# A minibinder for the probable ATP-dependent transporter ycf16

The target is the probable ATP-dependent transporter ycf16 from Cyanidiaceae.

Target sequence: MRLIASQISHDYGNHCVLKGITVSVKQGEIVALLGVNGAGKTTLFNIIAGVTKVTQGEIWMGQQFLSHMHVDERAQLGLIYLPQQSSLFSSLTVAQNLSAHVLSLFDLQSLSQQVCSHLSGGERKRVELAKAVSQQAKFLLLDEPFAAVDPKSLKLLQNTIKRLKEWKIGVMITDHHAKETLQIVDRAYVLFEGHILAKGNSTQLWTNSLVKQTYLG

Starting binder sequence: QRRRILTFEEYSREETALLNHFVYEGRAVYYYNLGKERGSPELLRIAREYARLSKEAWARYLRLRQ

Predicted complex (target, then binder):
């Protein structure tokens, strides 16, 4: 099954932010959305998630048309959006957010009695991923998952995200940590001024001269 | 199974054909279900047209992968 955003165009007032963008992710695939600040990455995620009403274009999850659905309806179908800010009930413990089975799958048992507001950034993101799996996610949109994550926890978080493929979850990631993101994705889209500048697998992007000049250096 | 590194344009044409196949398939199913629900021969005809376009997009995708 594929999640497809097809020919997405979007304006804020007189400013065209997205200009006919087509992106996709397959179940069991990890795809990055890269680009500079202001390139339209967060706008595209908000449109796919149903937070922002698209001006033009279509959102498909398999054979289901999502474009008219609200964020909660898309989540019920298995399209889960994990924003940069936590979606956890901060006053509850990890065990109050997750089953014992899910705690074991994600190696979270040692955190089970911790109140979610006391978790580190990396621990919180791992709990959020586990919660999304327990909600039977088919696709995850990860917005800045590596932000405010310490270097030690970053590797653990990368490995946790990679494991989502074992559960046939399609993952789309946007993050400013381009190197760390590219280490775990199957392919990427490079967004520039509302257009797709480049796309391909990690090898194709690492060797792409335009991407090197723009992002990778 | 792997091929030479594609140019941006080659990759884009291949991806476009692939994604058009799935979008047209989705539209075909959508209009089929709606046409059955409403008893509309016109909506069923629209569904068949998208099914045809989906098959054409798949054939194009296969040609571009060679």
């Amino acid at each position: 099954m594929r999640l497809i955003a097809s020919q997405i165009s979007h304006d804020y007032g007189n400013h065209c932010v997205l200009k006919g963008i087509t992106v996709s992710v397959k179940q069991g695939e990890i795809v990055a959305l890269l680009g500079v600040n202001g390139a339209g990455k967060t706008t595209l995620f908000n449109i796919i998630a149903g937070v922002t009403k698209v001006t033009q274009g279509e959102i498909w999850m398999g054979q289901q048309f999502l474009s008219h659905m609200h964020v909660d309806e898309r989540a019920q179908l298995g399209l889960i959006y994990l924003p940069q800010q936590s979606s956890l009930f901060s006053s509850l413990t990890v065990a109050q957010n997750l089953s014992a089975h899910v705690l074991s799958l994600f190696d979270l048992q040692s955190l089970s009695q911790q109140v979610c507001s006391h978790l580190s950034g990396g621990e919180r993101k791992r709990v959020e991923l586990a919660k999304a799996v327990s909600q039977q996610a088919k696709f995850l949109l990860l917005d800045e998952p590596f932000a405010a994550v310490d270097p030690k926890s970053l590797k653990l978080l990368q490995n946790t995200i990679k494991r989502l493929k074992e559960w046939k979850i399609g993952v789309m990631i946007t993050d400013h940590h381009a190197k760390e993101t590219l280490q775990i994705v199957d392919r990427a889209y490079v967004l520039f001024e509302g257009h797709i500048l480049a796309k391909g697998n990690s090898t194709q992007l690492w060797t792409n001269s335009l991407v090197k000049q723009t992002y990778l250096g | 199974q792997r091929r030479r590194i594609l140019t941006f344009e080659e990759y884009s044409r291949e991806e476009t054909a692939l994604l058009n196949h799935f979008v047209y398939e989705g539209r075909a199913v959508y209009y089929y279900n709606l046409g059955k629900e409403r008893g509309s021969p016109e909506l069923l005809r629209i569904a068949r047209e998208y099914a045809r376009l989906s098959k054409e997009a798949w054939a194009r995708y296969l040609r571009l992968r060679q």

All structures and binding effects described here are predictions, and none has been measured.

## The middle of the binder's first helix

Swapping in Ile5Asn + Leu19Asn + Arg27Asn is predicted to make the starting design a far weaker binder. In the binder, loop residue Ile5 only grazes the target's Gln204, but helix residue Leu19 rests on the target's Ile4 and Ser24, while Arg27 forms a salt bridge with its Glu58 and lies against its Trp60. The variant has no reliable binding pose. Short, polar asparagine is a poor substitute for either a hydrophobic contact or a long cation, though this step cannot separate the losses.

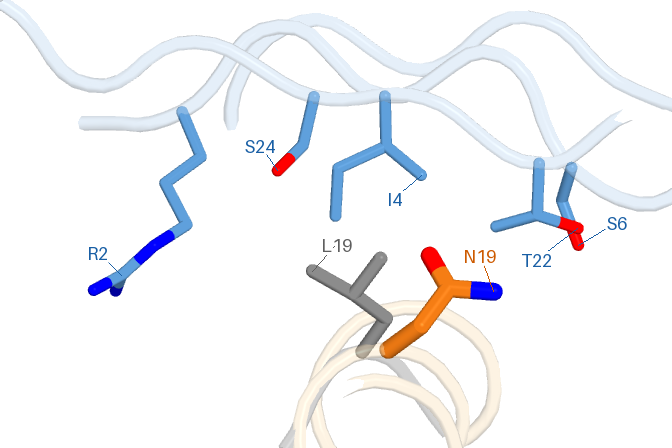
Leu19Asn, overlaid on the earlier pose near the target's Ile4 and Ser24, with the old side chain gray, the new one orange and target residues blue. The close-ups each come from a single predicted structure, whose polar contacts are dashed; the description keeps to bonds found in a majority of the models.

With Leu19Arg + Val29Ala, the interface is likely far worse than that of the running best, still the starting design. No dependable pose emerges. The binder's Val29 hardly reaches the target's Gln63, so suspicion falls on position 19, where a charged group replaces the leucine covering the target's Ile4.

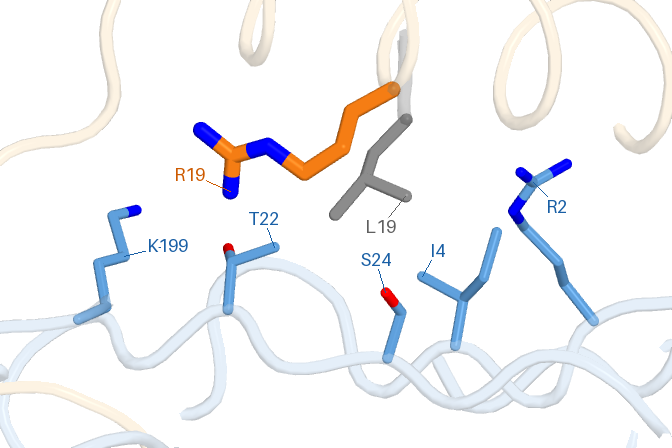
Leu19Arg, overlaid on the earlier pose near the target's Ile4, Thr22 and Ser24.

The Leu6Ile + Phe8Tyr + Arg27Leu variant loses much of its predicted affinity, and its placement is uncertain. Before the change, the binder's Leu6 brushes the target's Gln204, and Phe8 lies along the target strand from Leu197 to Lys199. Leucine at 27 could in principle still cover the target's Trp60, but cannot pair with its Glu58, which may contribute to the loss.

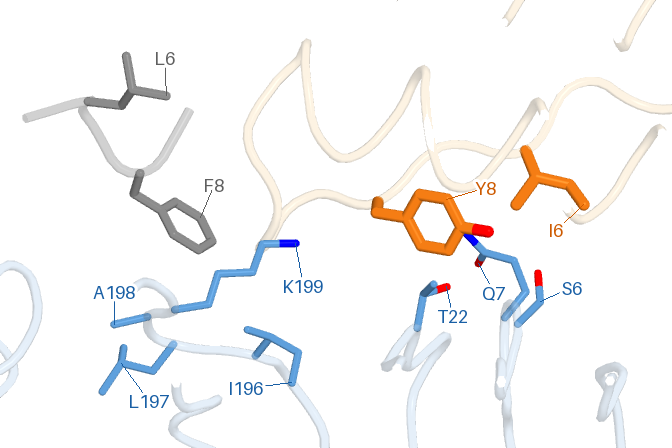
Phe8Tyr and Leu6Ile, overlaid on the earlier pose, with the target's Leu197, Ala198 and Lys199.

## Around the target's Arg2, Trp60 and Gln63

Next to the running best, the Phe22Asp + Glu25Tyr variant is predicted to bind better. The binder's Phe22 lies against the target's Arg2 and Ile4; aspartate keeps the Ile4 contact and forms a salt bridge with Arg2. At binder position 25, tyrosine settles against the target's Gln63, which glutamate scarcely reaches. Either the charge pairing or the added contact could account for the gain, and both mutations are carried forward.

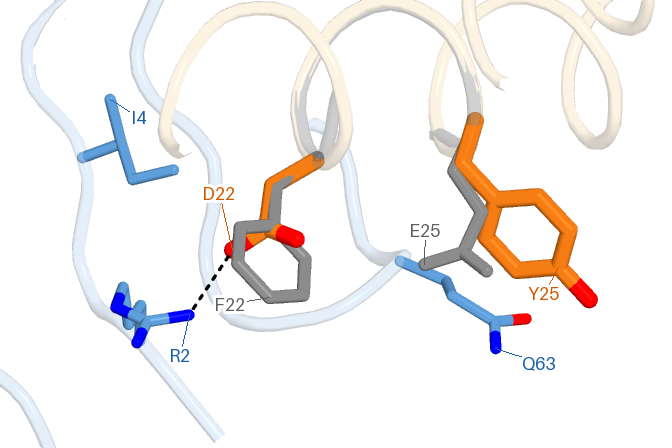
Phe22Asp and Glu25Tyr with the target's Arg2, Ile4 and Gln63.

Introducing Gln1Arg + Ser12Glu + Arg27Ser is expected to leave a far weaker binder, with no trustworthy pose. The binder's Gln1 has no lasting target contact, whereas Ser12 hydrogen-bonds to the target's Lys199. Serine at 27 has neither the charge to pair with the target's Glu58 nor the length to lie across Trp60. That is a plausible cause, although the longer side chain at 12 may share the blame.

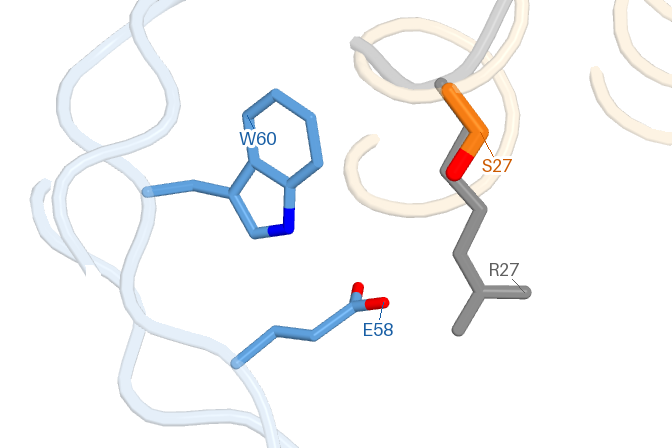
Arg27Ser, overlaid on the earlier pose beside the target's Glu58 and Trp60.

The interface of Leu18Ile + Asp22Asn + Gly26Arg is likely far poorer than that of the running best, and no pose is well supported. The binder's Leu18 and Asp22 both meet the target's Arg2; the mutations reshape the first and neutralize the second. Its Gly26 sits just within reach of the target's Trp60, where a long arginine may not fit. Any of these could matter.

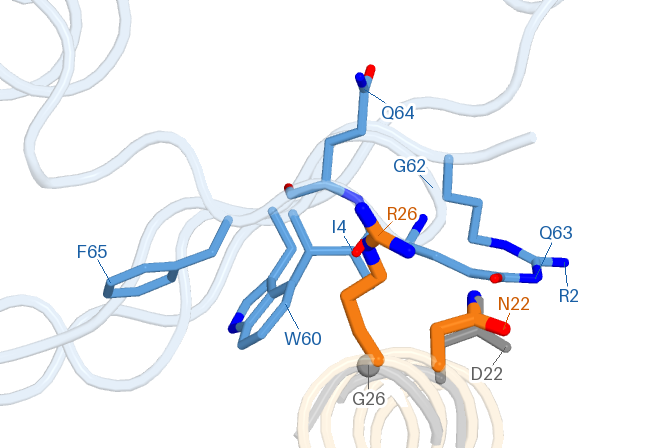
Asp22Asn and Gly26Arg, overlaid on the earlier pose near the target's Arg2, Ile4, Trp60 and Gln63.

## Charged and aromatic contacts along the helix

The Ser12Asp variant gains predicted affinity. Where the binder's serine offers the target's Lys199 a hydrogen bond, aspartate lies against it and forms a salt bridge. Since this is the only mutation, the credit belongs to it, and the likely reason is a negative charge held at a suitable distance from the lysine. Asp12 joins the running best.

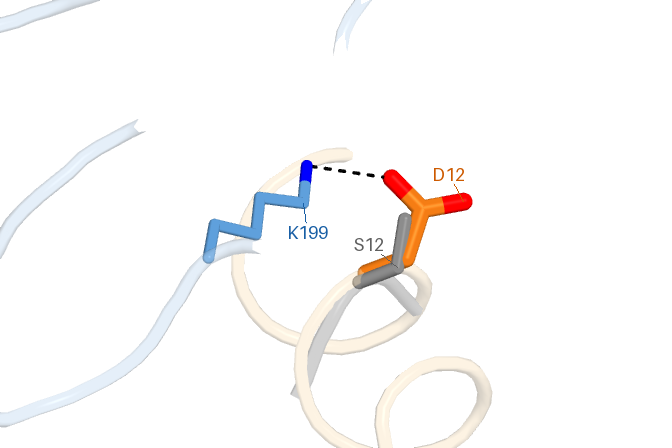
Ser12Asp beside the target's Lys199.

Compared with the running best, the Leu6Gln + Arg27Glu variant is modelled to bind far worse and finds no convincing pose. In the running best, the backbone of the binder's Leu6 now hydrogen-bonds to the target's Gln204, a contact glutamine could in principle retain. The more obvious chemical problem is at 27, where charge reversal puts a carboxylate opposite the target's Glu58, presumably turning attraction into repulsion.

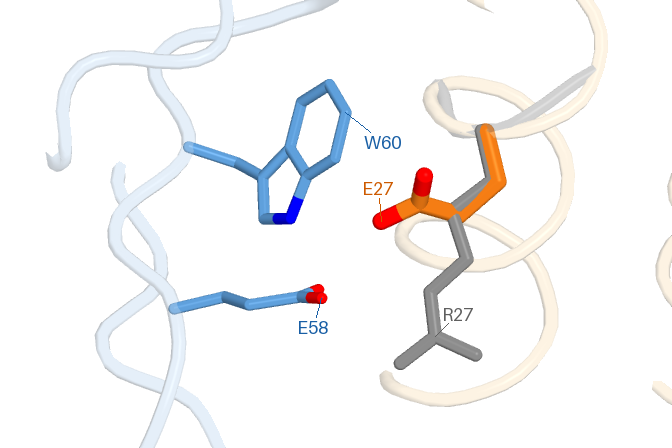
Arg27Glu, overlaid on the earlier pose beside the target's Glu58 and Trp60.

Swapping in Asp22Tyr should leave the binder about as good as before, by prediction. The ring rests on the target's Arg2 and Ile4, but the salt bridge disappears, as does the contact between the binder's Leu18 and Arg2. Aromatic packing apparently compensates, which cautions against crediting the earlier gain to that salt bridge alone. The running best keeps Asp22.

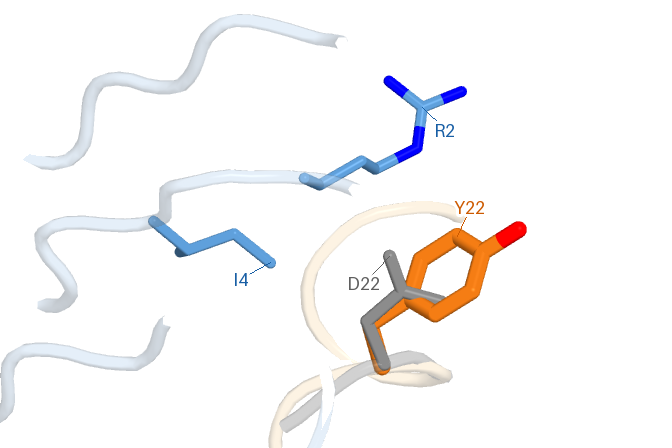
Asp22Tyr with the target's Arg2 and Ile4.

For Phe8Tyr alone, the interface is likely on a par with that of the running best. Both rings, near the start of the binder's first helix, lie on the target's Ala198 and Lys199, and the added hydroxyl gains no new partner. This mutation is therefore an unlikely cause of the earlier loss with Leu6Ile and Arg27Leu. Phe8 stays.

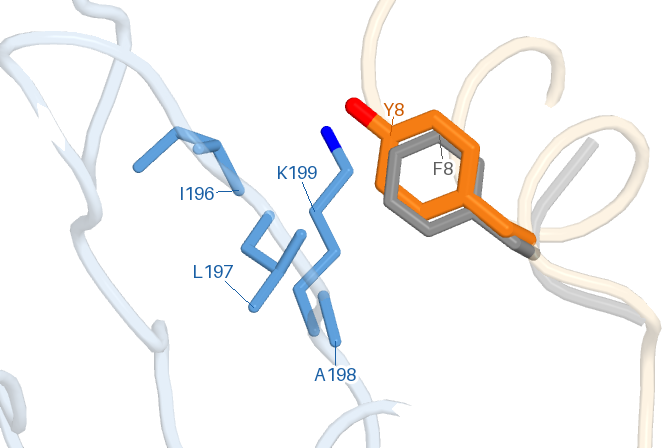
Phe8Tyr beside the target strand from Ile196 to Lys199.

## The far end of the helix

The Tyr25Ser + Val29Ala + Leu43Asp variant gains affinity in the prediction. Binder position 25 exchanges ring packing on the target's Gln63 for a hydrogen bond to it, and Ala29 sits against that glutamine, which valine only skims. Smaller side chains may let this end of the helix approach more closely. Position 43, on the binder's second helix, has no stable target contact before or after, so contacts cannot explain any contribution it makes. All three mutations are carried forward, with their individual shares unknown.

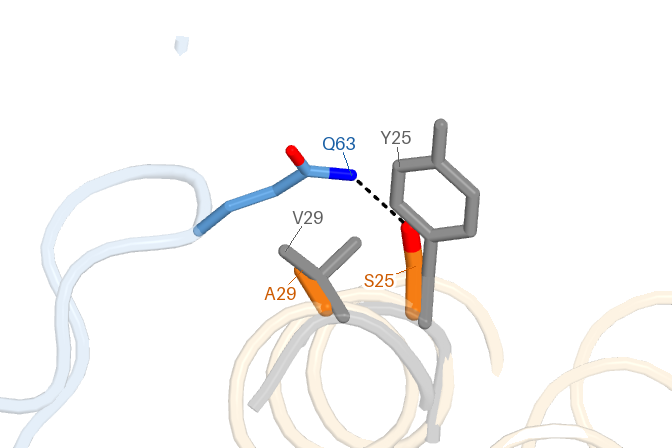
Tyr25Ser and Val29Ala around the target's Gln63.

Next to the running best, the Phe8Tyr + Arg27Gly variant is computed to bind far worse. The binder's Tyr8 keeps the contacts of phenylalanine, but Gly27 loses the salt bridge to the target's Glu58 and hardly meets Trp60. The binder's Tyr30 now lies on that tryptophan, while its Ser25 loses the hydrogen bond to the target's Gln63 and its Ile5 leaves Gln204. Because Phe8Tyr alone was roughly neutral in the preceding design, the evidence points to Arg27Gly, which both removes contacts and may loosen the helix.

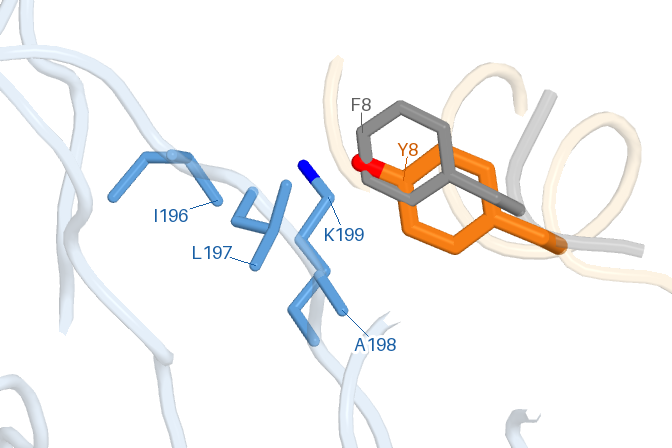
Phe8Tyr with the target's Ile196, Leu197, Ala198 and Lys199.

Substituting Asp12Glu + Gly26Gln is predicted to give a much weaker binder, whose pose is unresolved. Glutamate keeps the charge with which the binder's Asp12 pairs with the target's Lys199, but holds it farther out. Glutamine adds bulk where the binder's Gly26 passes the target's Trp60 and Gln63. Crowding at 26 would fit the earlier arginine result, yet Glu12 also appeared in an earlier setback, so neither mutation can be singled out.

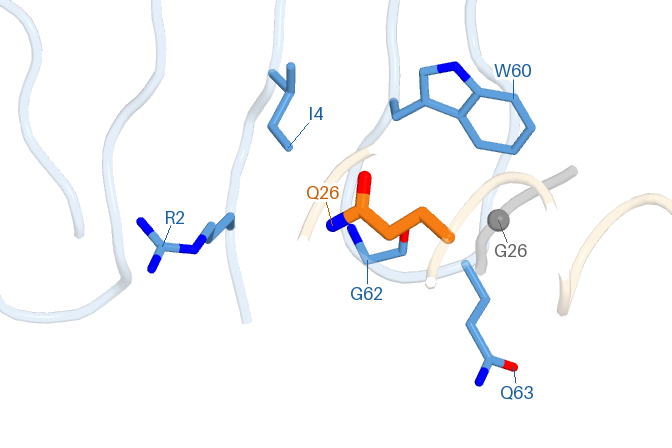
Gly26Gln, overlaid on the earlier pose near the target's Trp60, Gly62 and Gln63.

## The N-terminal loop and the target's strands

With Leu6Ile, the interface is likely worse than that of the running best. The binder's loop loses the backbone hydrogen bond from position 6 to the target's Gln204, keeping only a glancing contact, and neighboring Ile5 no longer rests on that residue. Isoleucine branches next to the backbone and may alter the loop's conformation, showing how a side chain can influence a bond it does not itself make.

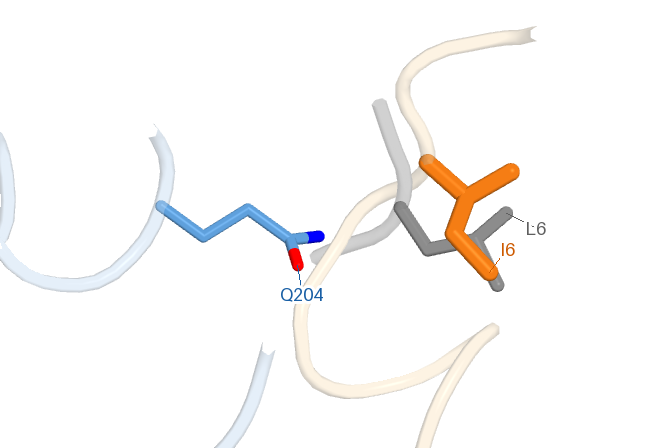
Leu6Ile beside the target's Gln204.

The Glu15Lys + Val23Ile variant suffers a large loss of predicted affinity and cannot be placed with confidence. The binder's Glu15 forms salt bridges with the target's Arg187 and Lys199 and a hydrogen bond with its Tyr189. Lysine would bring positive charge into this already positive site, the likeliest explanation. However, isoleucine also enlarges the binder's Val23, which lies against the target's Ile4 and Trp60, and may add to the damage.

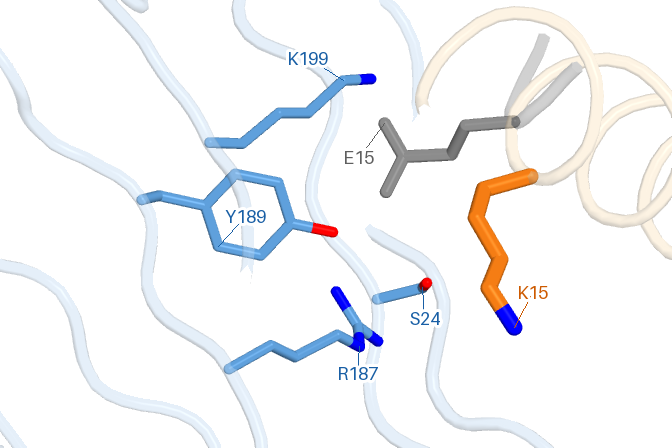
Glu15Lys, overlaid on the earlier pose near the target's Arg187, Tyr189 and Lys199.

Set against the running best, the Val23Leu + Ala29Leu variant is predicted to bind far worse. The binder's Leu23 keeps the target's Trp60 but loses Ile4, while Leu29 still meets Gln63. Farther away, the binder's Ile5 and Leu6 let go of the target's Gln204, its Phe8 moves from Ala198 to Gly200 and Gln204, and its Tyr11 gains a hydrogen bond to the target's Glu29. These distant changes suggest that the added bulk, at one or both positions, shifts the whole helix.

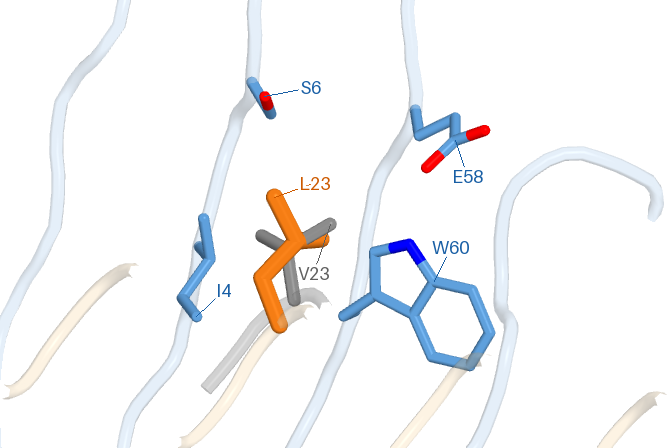
Val23Leu with the target's Ile4, Ser6, Glu58 and Trp60.

## The complex as a whole

The best design overall carries Ser12Asp + Phe22Asp + Glu25Ser + Val29Ala + Leu43Asp relative to the start. It is predicted to bind far better than the starting design, with a confidently modelled interface.

Final binder sequence: QRRRILTFEEYDREETALLNHDVYSGRAAYYYNLGKERGSPEDLRIAREYARLSKEAWARYLRLRQ

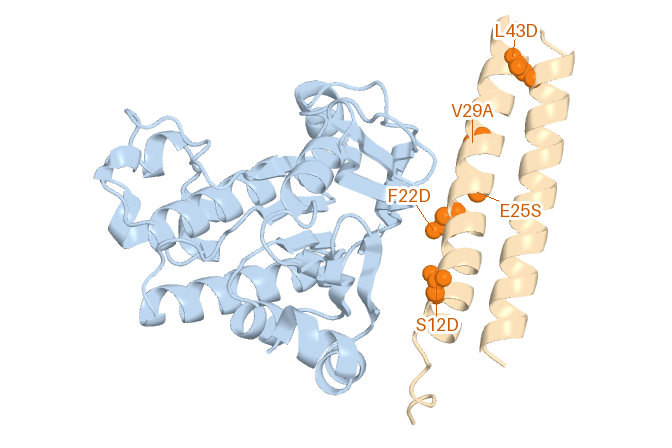
The whole final complex, with the target pale blue, the binder pale orange and the side chains that differ from the start as orange spheres.

The predictions favor a helix that complements the target's charges. On the binder, that means Asp12 and Glu15 facing the target's Lys199 and Arg187, and Arg27 reaching its Glu58 and Trp60. Every variant lacking Arg27 is predicted to be far worse, though each carries other mutations too. Opposite the target's Arg2, aspartate and tyrosine serve about equally at binder position 22.

Between the charges, the models favor modest hydrophobic side chains, Leu19 and Val23, over the target's Ile4. Binder position 8 accepts phenylalanine or tyrosine, and Tyr11 and Tyr30 add aromatic contacts with the target's Lys199 and Phe65, respectively. Near the target's Gln63, the preferred combination is small: Ser25, Gly26 and Ala29. Leu6 appears to keep the binder's loop bonded to the target's Gln204.

The clearest predicted things to avoid are losing Arg27 and placing isoleucine at 6. Evidence from combined mutations also argues against polar residues at 19, positive charge at 15, glutamate at 12, and extra bulk at 23, 26 or 29.